Side chains at the interface of a PCC1 minibinder

The target was PCC1 from Debaryomyces hansenii, a subunit of the EKC/KEOPS complex. Its site was a largely helical surface, with hydrophobic side chains bordered by acidic ones.

Target sequence: MTTQTITDEKLSHQVSINIPFESEKQASIACNSLSPDLILRSTELSVSCRSSDRNLICEFSGSSDRVIRVAISSVIDNLKTIIECMDEFDAKEDVIFTEA

The starting binder, 93 residues long: SEEEALQFFILTIIRIMRKLFGVKPTKPARIATTTLWLIMKEAPGLSRKQVKRFIRKFVKFYLRRMGGMKAKPISEEDLDEIVDARERLIAAQ

Backbone model:
């Protein structure tokens, strides 16, 4: 028996996504890059992230599915920027020391 | 404080990027700058010369990935400002 009791009457919809990275370091950097720009709490949306092992875990609570989908899309766009930066600077194997 | 030093570092980079590209920084530019800092934080033994090379690579990356913006060549003075801001942040930690 699963209870879907809402503890906050305005944030009744919840979604969690898990994004795997190549290393714990990458997941941690992605988490810390996202955190300062997240809308942590509003009347319609709450977004948080954390890293665990090689995974970035983002949790969304919102007033509607649409608010959550917009938030997910925004986080994904930001992650694309972060991942492209990591790929350019060789974060996956070595720190930035080979560029002339 | 560490938080104040971090804000100073980020604002320094944003100001210089705006100077180089002639436009206000966008949210993707802020995120990329934060990611750059965090990557450099994981390499604390870099010399000033190595950090400057990394910053030049970042400017080239930004130009390629953010569209066909024109950019002025980054000056040695601007590179020194960024490196000085990074050293201030490391010293505050």
């Amino acid at each position: 028996m699963t209870t879907q009791t809402i503890t906050d009457e305005k944030l009744s919809h919840q979604v969690s996504i898990n994004i795997p990275f190549e290393s714990e370091k990458q997941a941690s950097i992605a988490c810390n890059s996202l955190s300062p720009d997240l809308i942590l709490r509003s009347t319609e949306l709450s977004v948080s992230c954390r890293s665990s092992d090689r995974n970035l875990i983002c949790e969304f609570s919102g007033s509607s599915d649409r608010v959550i989908r917009v938030a997910i899309s925004s986080v994904i766009d930001n992650l694309k920027t972060i991942i492209e930066c990591m790929d350019e600077f060789d974060a996956k194997e070595d720190v930035i020391f080979t560029e002339a | 404080s560490e938080e104040e030093a971090l804000q100073f570092f980020i604002l320094t980079i944003i100001r210089i990027m705006r100077k180089l590209f002639g436009v206000k920084p966008t949210k993707p530019a802020r995120i990329a700058t934060t990611t750059l800092w965090l990557i450099m934080k994981e390499a604390p033994g870099l010399s000033r010369k190595q950090v400057k090379r990394f910053i030049r690579k970042f400017v080239k990356f930004y130009l390629r990935r953010m569209g066909g913006m024109k950019a002025k060549p980054i000056s040695e003075e601007d590179l020194d400002e960024i490196v000085d801001a990074r050293e201030r942040l490391i010293a505050a930690q």

All structures and binding effects here were model predictions, and experiments might show something different. Each variant was built on the best binder so far, the working design, and replaced it only by ranking higher.

The first variant changed binder Pro28 to Lys and Arg65 to Val, at positions that had grazed target Thr81 and Glu84, respectively. The pair had a roughly neutral influence on predicted binding and was not kept. Both new side chains also only skimmed the target, suggesting little was at stake.

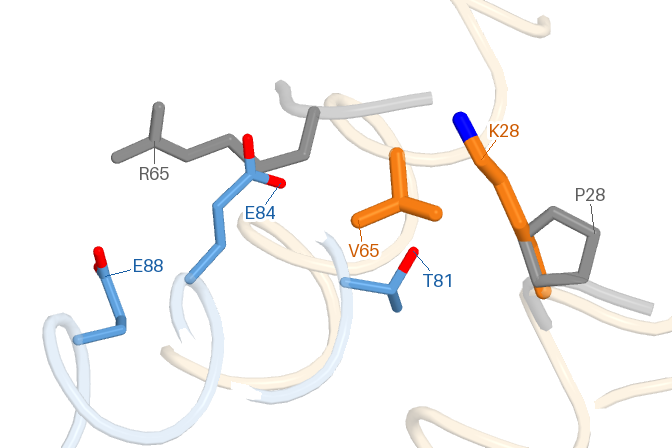
Arg65 to Val and Pro28 to Lys near target Thr81, Glu84 and Glu88, with old side chains gray, new ones orange and target residues blue. In every panel, a dashed line is a polar contact in that particular model; some don't hold up in repeat predictions, and the text doesn't count them.

Next came Thr35 to Ala, Phe54 to Ala and Arg65 to Val. Thr35, in the binder's second helix, had hydrogen-bonded to target Ser33 and touched Cys85, while Phe54, in the third, lay against target Phe89 and Ile96. Predicted affinity fell sharply. No reliable bound arrangement emerged, perhaps because a hydrogen bond and aromatic packing were removed together.

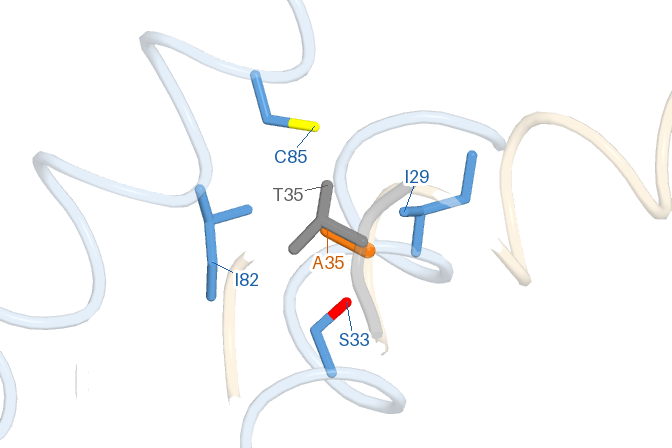
Thr35 to Ala beside target Ile29, Ser33, Ile82 and Cys85.

Ile31 to Met and Met40 to Trp altered one residue resting on target Asn78 and Ile82 and another with no steady partner. The binder was predicted to hold the target far less firmly. It could not be placed with confidence, leaving no contacts to explain why.

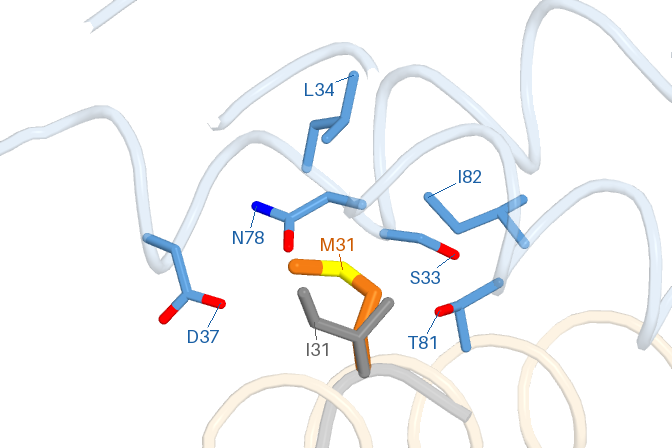
Ile31 to Met near target Asp37, Asn78, Thr81 and Ile82.

Ile31 to Thr was then paired with Lys57 to Arg, in the third helix, where lysine had met target Glu88 and Phe89. This slightly disfavored modelled binding. Arg57 added a salt bridge to target Asp94, but the smaller Thr31 traded target Asn78 for Thr81 and may have packed less well here.

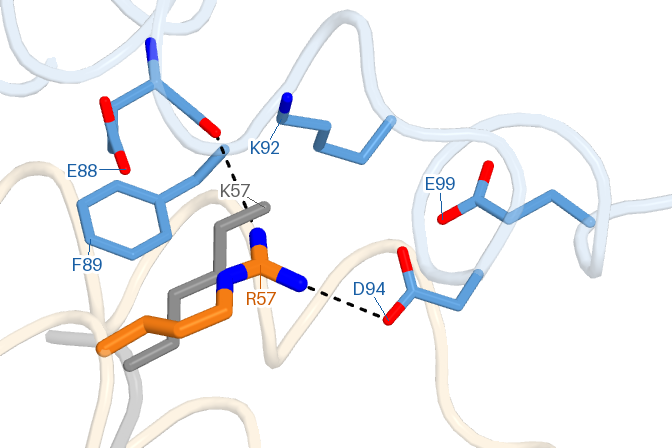
Lys57 to Arg near target Glu88, Phe89 and Asp94.

Leu36 to Phe and Ala43 to Lys replaced a second-helix residue that brushed target Cys85 and a loop residue that brushed target Val95 and Ile96. Predicted affinity rose greatly, and this became the working design. Phe36 lay against target Phe89, Lys43 just reached target Phe89 and Asp90, and binder Ile39 settled onto target Cys85 and Met86. Fuller hydrophobic packing and a positive charge near an acid could both have helped.

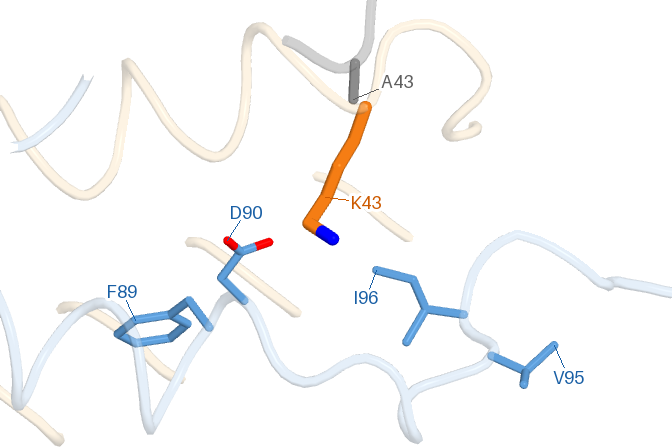
Ala43 to Lys near target Phe89, Asp90, Val95 and Ile96.

The next variant combined Thr33 to Val, Thr35 to Ala and Arg88 to Lys. Only Thr35 had steadily touched the target, at Ser33, Ile82 and Cys85. The modelled binder held on less firmly. Ala35 kept the packing but lost the hydrogen bond to target Ser33, the likeliest cost.

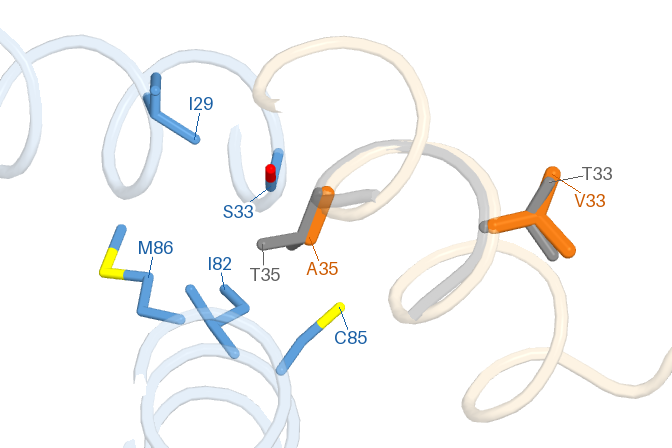
Thr35 to Ala and Thr33 to Val, with target Ser33, Ile82 and Cys85.

Lys27 to Arg, Pro28 to Lys and Phe54 to Ala followed. On the target, the lysine had touched Asp37, the proline had grazed Thr81, and the phenylalanine had met Phe89 and Ile96. The set slightly favored predicted binding and was carried forward. Arg27 stayed on target Asp37, Lys28 approached target Asp77, and binder Met40, Gln50 and Ala54 engaged target Phe97. Alanine may have made room for that ring, though its effect was not isolated.

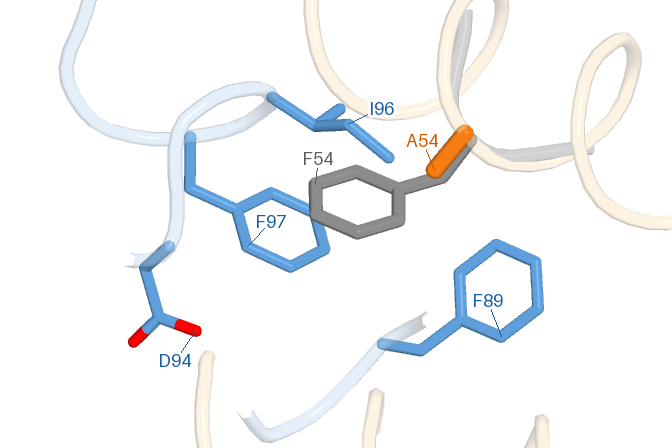
Phe54 to Ala near target Phe89, Ile96 and Phe97.

Thr35 to Met, Phe36 to Tyr and Lys57 to Arg changed the partners of target Ser33, Phe89 and Glu88, respectively. Computed affinity went down. Met35 touched more of the target but gave up the hydrogen bond, and binder Lys43 lost a salt bridge to target Asp90. The extra packing apparently did not compensate.

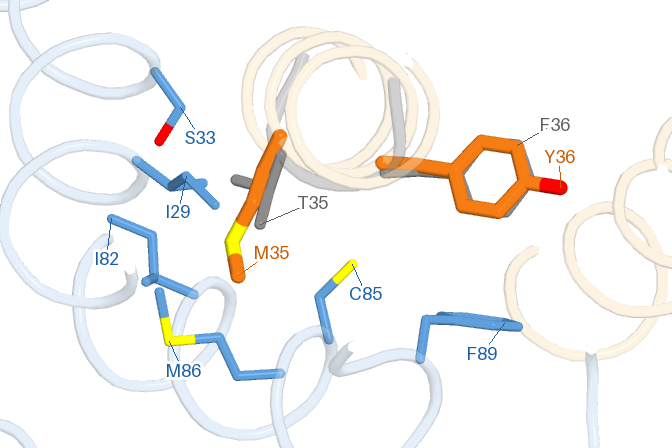
Thr35 to Met and Phe36 to Tyr against target Ser33, Cys85, Met86 and Phe89.

Ile39 to Met and Leu46 to Trp came next. The isoleucine had rested on target Met86, Phe89 and Asp90, and the loop leucine on target Phe97. The predicted hold was much weaker. Met39 kept the same partners, but Trp46 moved to target Val95 and Ile96, and binder Met40 also left target Phe97. The bulky indole may have disrupted the packing around that ring.

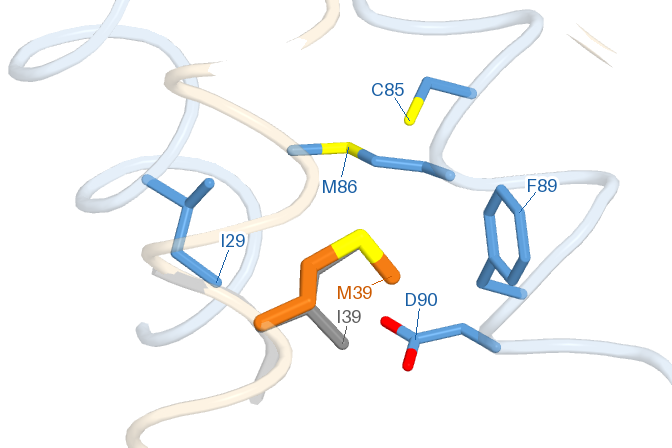
Ile39 to Met beside target Met86, Phe89 and Asp90.

Arg27 to Tyr, Lys28 to Gln and Arg65 to Asn replaced residues that touched target Asp37, grazed Asp77 and now bridged to Glu84, respectively. Predicted binding was slightly disfavored. Tyr27 hydrogen-bonded to the backbone of target Leu38, and Gln28 to target Thr81, perhaps partly offsetting the lost charge attraction.

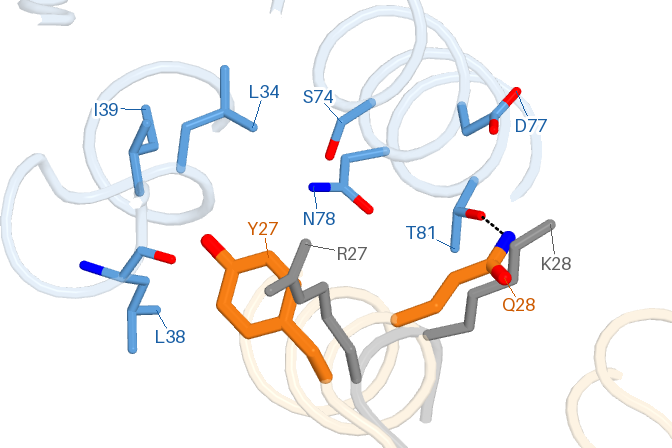
Arg27 to Tyr and Lys28 to Gln near target Leu38, Asp77, Asn78 and Thr81.

Thr35 to Phe, Phe58 to Leu and Phe61 to Leu altered the partner of target Ser33 and two third-helix rings lying against target Phe89. Under these mutations, computed affinity fell steeply. Phe35 spread over more of the target without the hydrogen bond, Leu58 scarcely reached target Phe89, and binder Ile39 came away from target Met86 and Phe89. Crowding at position 35 and thinner aromatic packing may both have contributed.

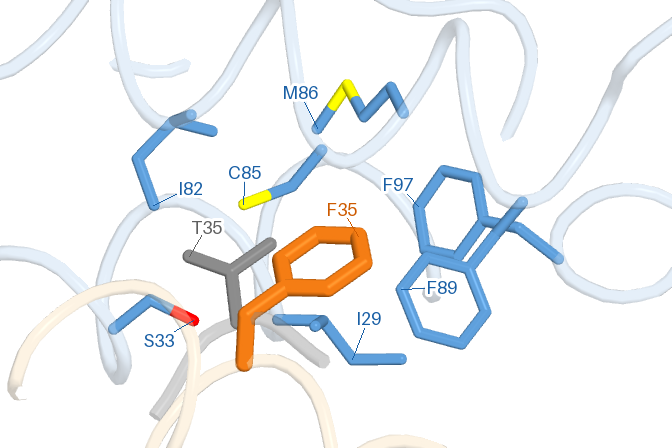
Thr35 to Phe among target Ile29, Ser33, Ile82, Met86, Phe89 and Phe97.

Then came Lys28 to Glu, Arg30 to Tyr and Lys57 to Val. The first had sat near target Asp77, and the others had formed salt bridges with target Asp37 and Glu88. The modelled binder held the target less firmly. Val57 still met target Phe89 and Ile96, but both bridges vanished, and Glu28 probably suited its acidic surroundings poorly.

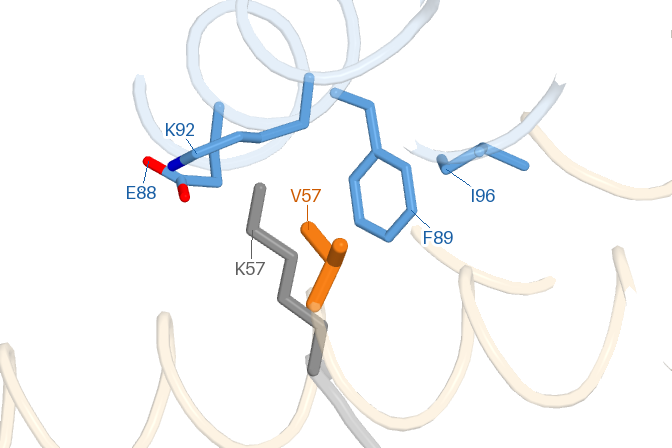
Lys57 to Val near target Glu88, Phe89, Lys92 and Ile96.

Leu11 to Asp and Arg18 to Glu, in the first helix, were joined by Trp37 to Ala in the second. None of the old residues had a steady partner on the target. The mutations slightly favored predicted binding, and this became the working design. The new side chains also stayed off the target, so the contacts did not explain the gain.

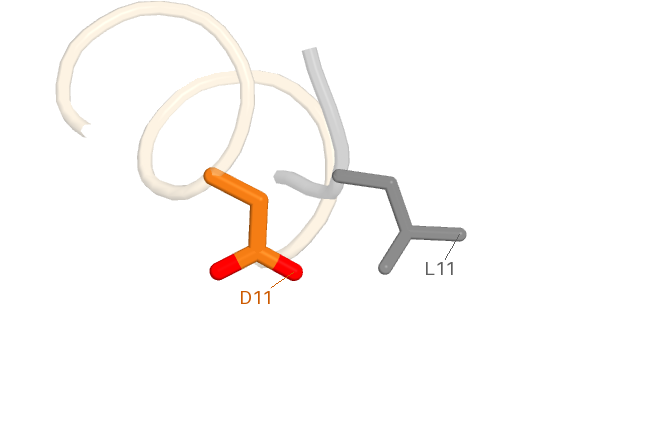
Leu11 to Asp, with no target residue close enough to be drawn.

Arg27 to Met, Lys43 to Met and Gln50 to Met replaced residues that, respectively, touched target Asp37, bridged to Asp90 and hydrogen-bonded to the backbone of Phe97. Predicted affinity went down. Met27 shifted to target Leu38, and the other two methionines met target Ile96. These nonpolar contacts were probably a poor exchange for the polar ones and for packing lost around target Phe97.

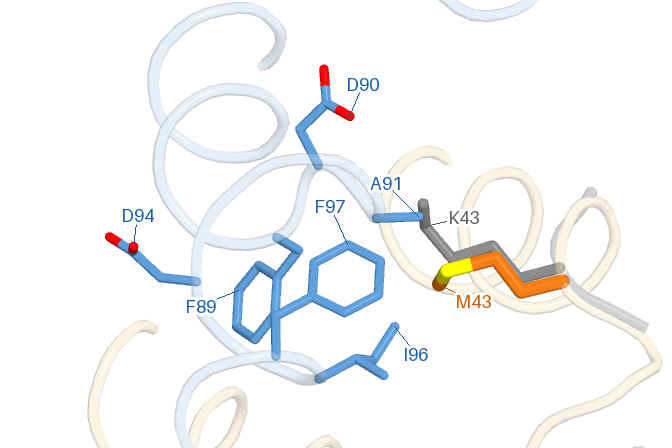
Lys43 to Met near target Asp90, Ala91, Ile96 and Phe97.

Another variant carried Ile31 to Thr, Thr34 to Ile and Arg65 to Val. Ile31 had lain against target Asp37, Asn78 and Ile82, Thr34 had touched target Ser33, and Arg65 had paired with target Glu84. The predicted hold was about as firm, and the working design stayed unchanged. Thr31 hydrogen-bonded to target Asp37 and Ile34 reached target Pro36, possibly balancing the salt bridges lost at target Glu84 and Glu88.

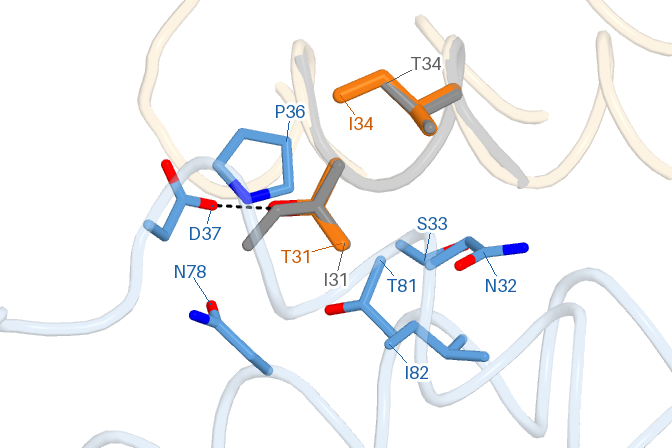
Ile31 to Thr and Thr34 to Ile near target Ser33, Pro36, Asp37 and Ile82.

Thr35 to Ile, Ile39 to Arg and Glu42 to Asn ran along the second helix, where the old residues had hydrogen-bonded to target Ser33, rested on Met86 and Phe89, and bridged to Lys25. Together they strongly disfavored modelled binding. The binder shifted, with Arg39 bridging to target Asp90 and Glu93, while Ile35 and Asn42 lost their predecessors' polar bonds. New charge pairs apparently could not replace the original fit.

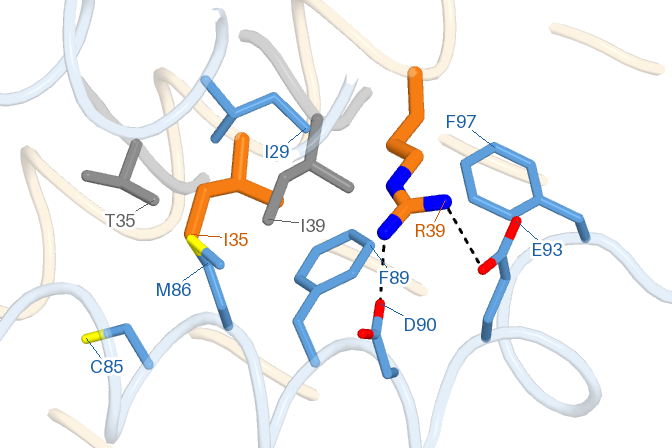
Ile39 to Arg and Thr35 to Ile near target Met86, Phe89, Asp90 and Glu93.

Leu46 to Met and Ala54 to Leu changed two residues touching target Phe97. Computed affinity held roughly steady, and the pair was not kept. Leu54 still met that ring while Met46 only brushed it, and a salt bridge gained at target Asp37 may have offset one lost at target Asp90.

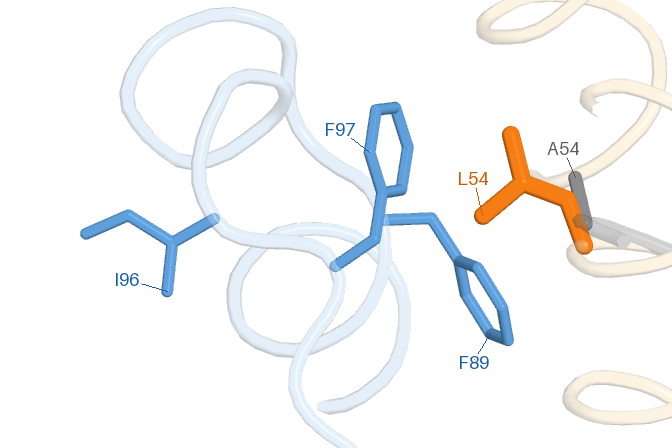
Ala54 to Leu near target Phe89, Ile96 and Phe97.

The best design overall combined Leu36 to Phe, Ala43 to Lys, Lys27 to Arg, Pro28 to Lys, Phe54 to Ala, Leu11 to Asp, Arg18 to Glu and Trp37 to Ala. It ranked far above the start in predicted binding, with a confidently modelled interface.

Its sequence: SEEEALQFFIDTIIRIMEKLFGVKPTRKARIATTTFALIMKEKPGLSRKQVKRAIRKFVKFYLRRMGGMKAKPISEEDLDEIVDARERLIAAQ

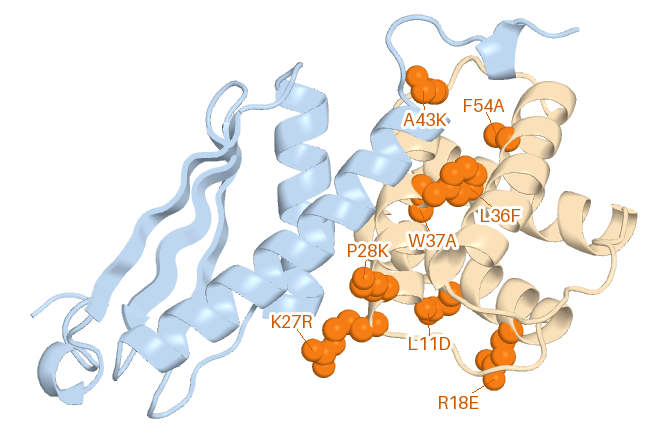
The whole final complex, with the target pale blue, the binder pale orange and side chains that differ from the start as orange spheres.

Taken together, the predictions favored a hydrophobic center on the binder's second and third helices, with Phe36, Ile39, Phe58 and Phe61 around target Phe89, Ile31 on target Ile82, and Leu38 on target Ile29. They favored a small hydrogen-bonding threonine at position 35, facing target Ser33. Every variant that replaced it fared worse, though always alongside other mutations. Binder Met40, Leu46, Gln50 and Ala54 surrounded target Phe97, with leucine also tolerated at 54.

At the edges, the predictions favored basic side chains at binder positions 27, 28, 30, 43 and 57 facing the target's acids, and Glu42 opposite target Lys25, while Arg65 seemed more dispensable. They disfavored variants that stripped several of these polar partners, put tryptophan at 40 or 46, or placed a charge at 39, and extra contacts alone were no promise of stronger predicted binding.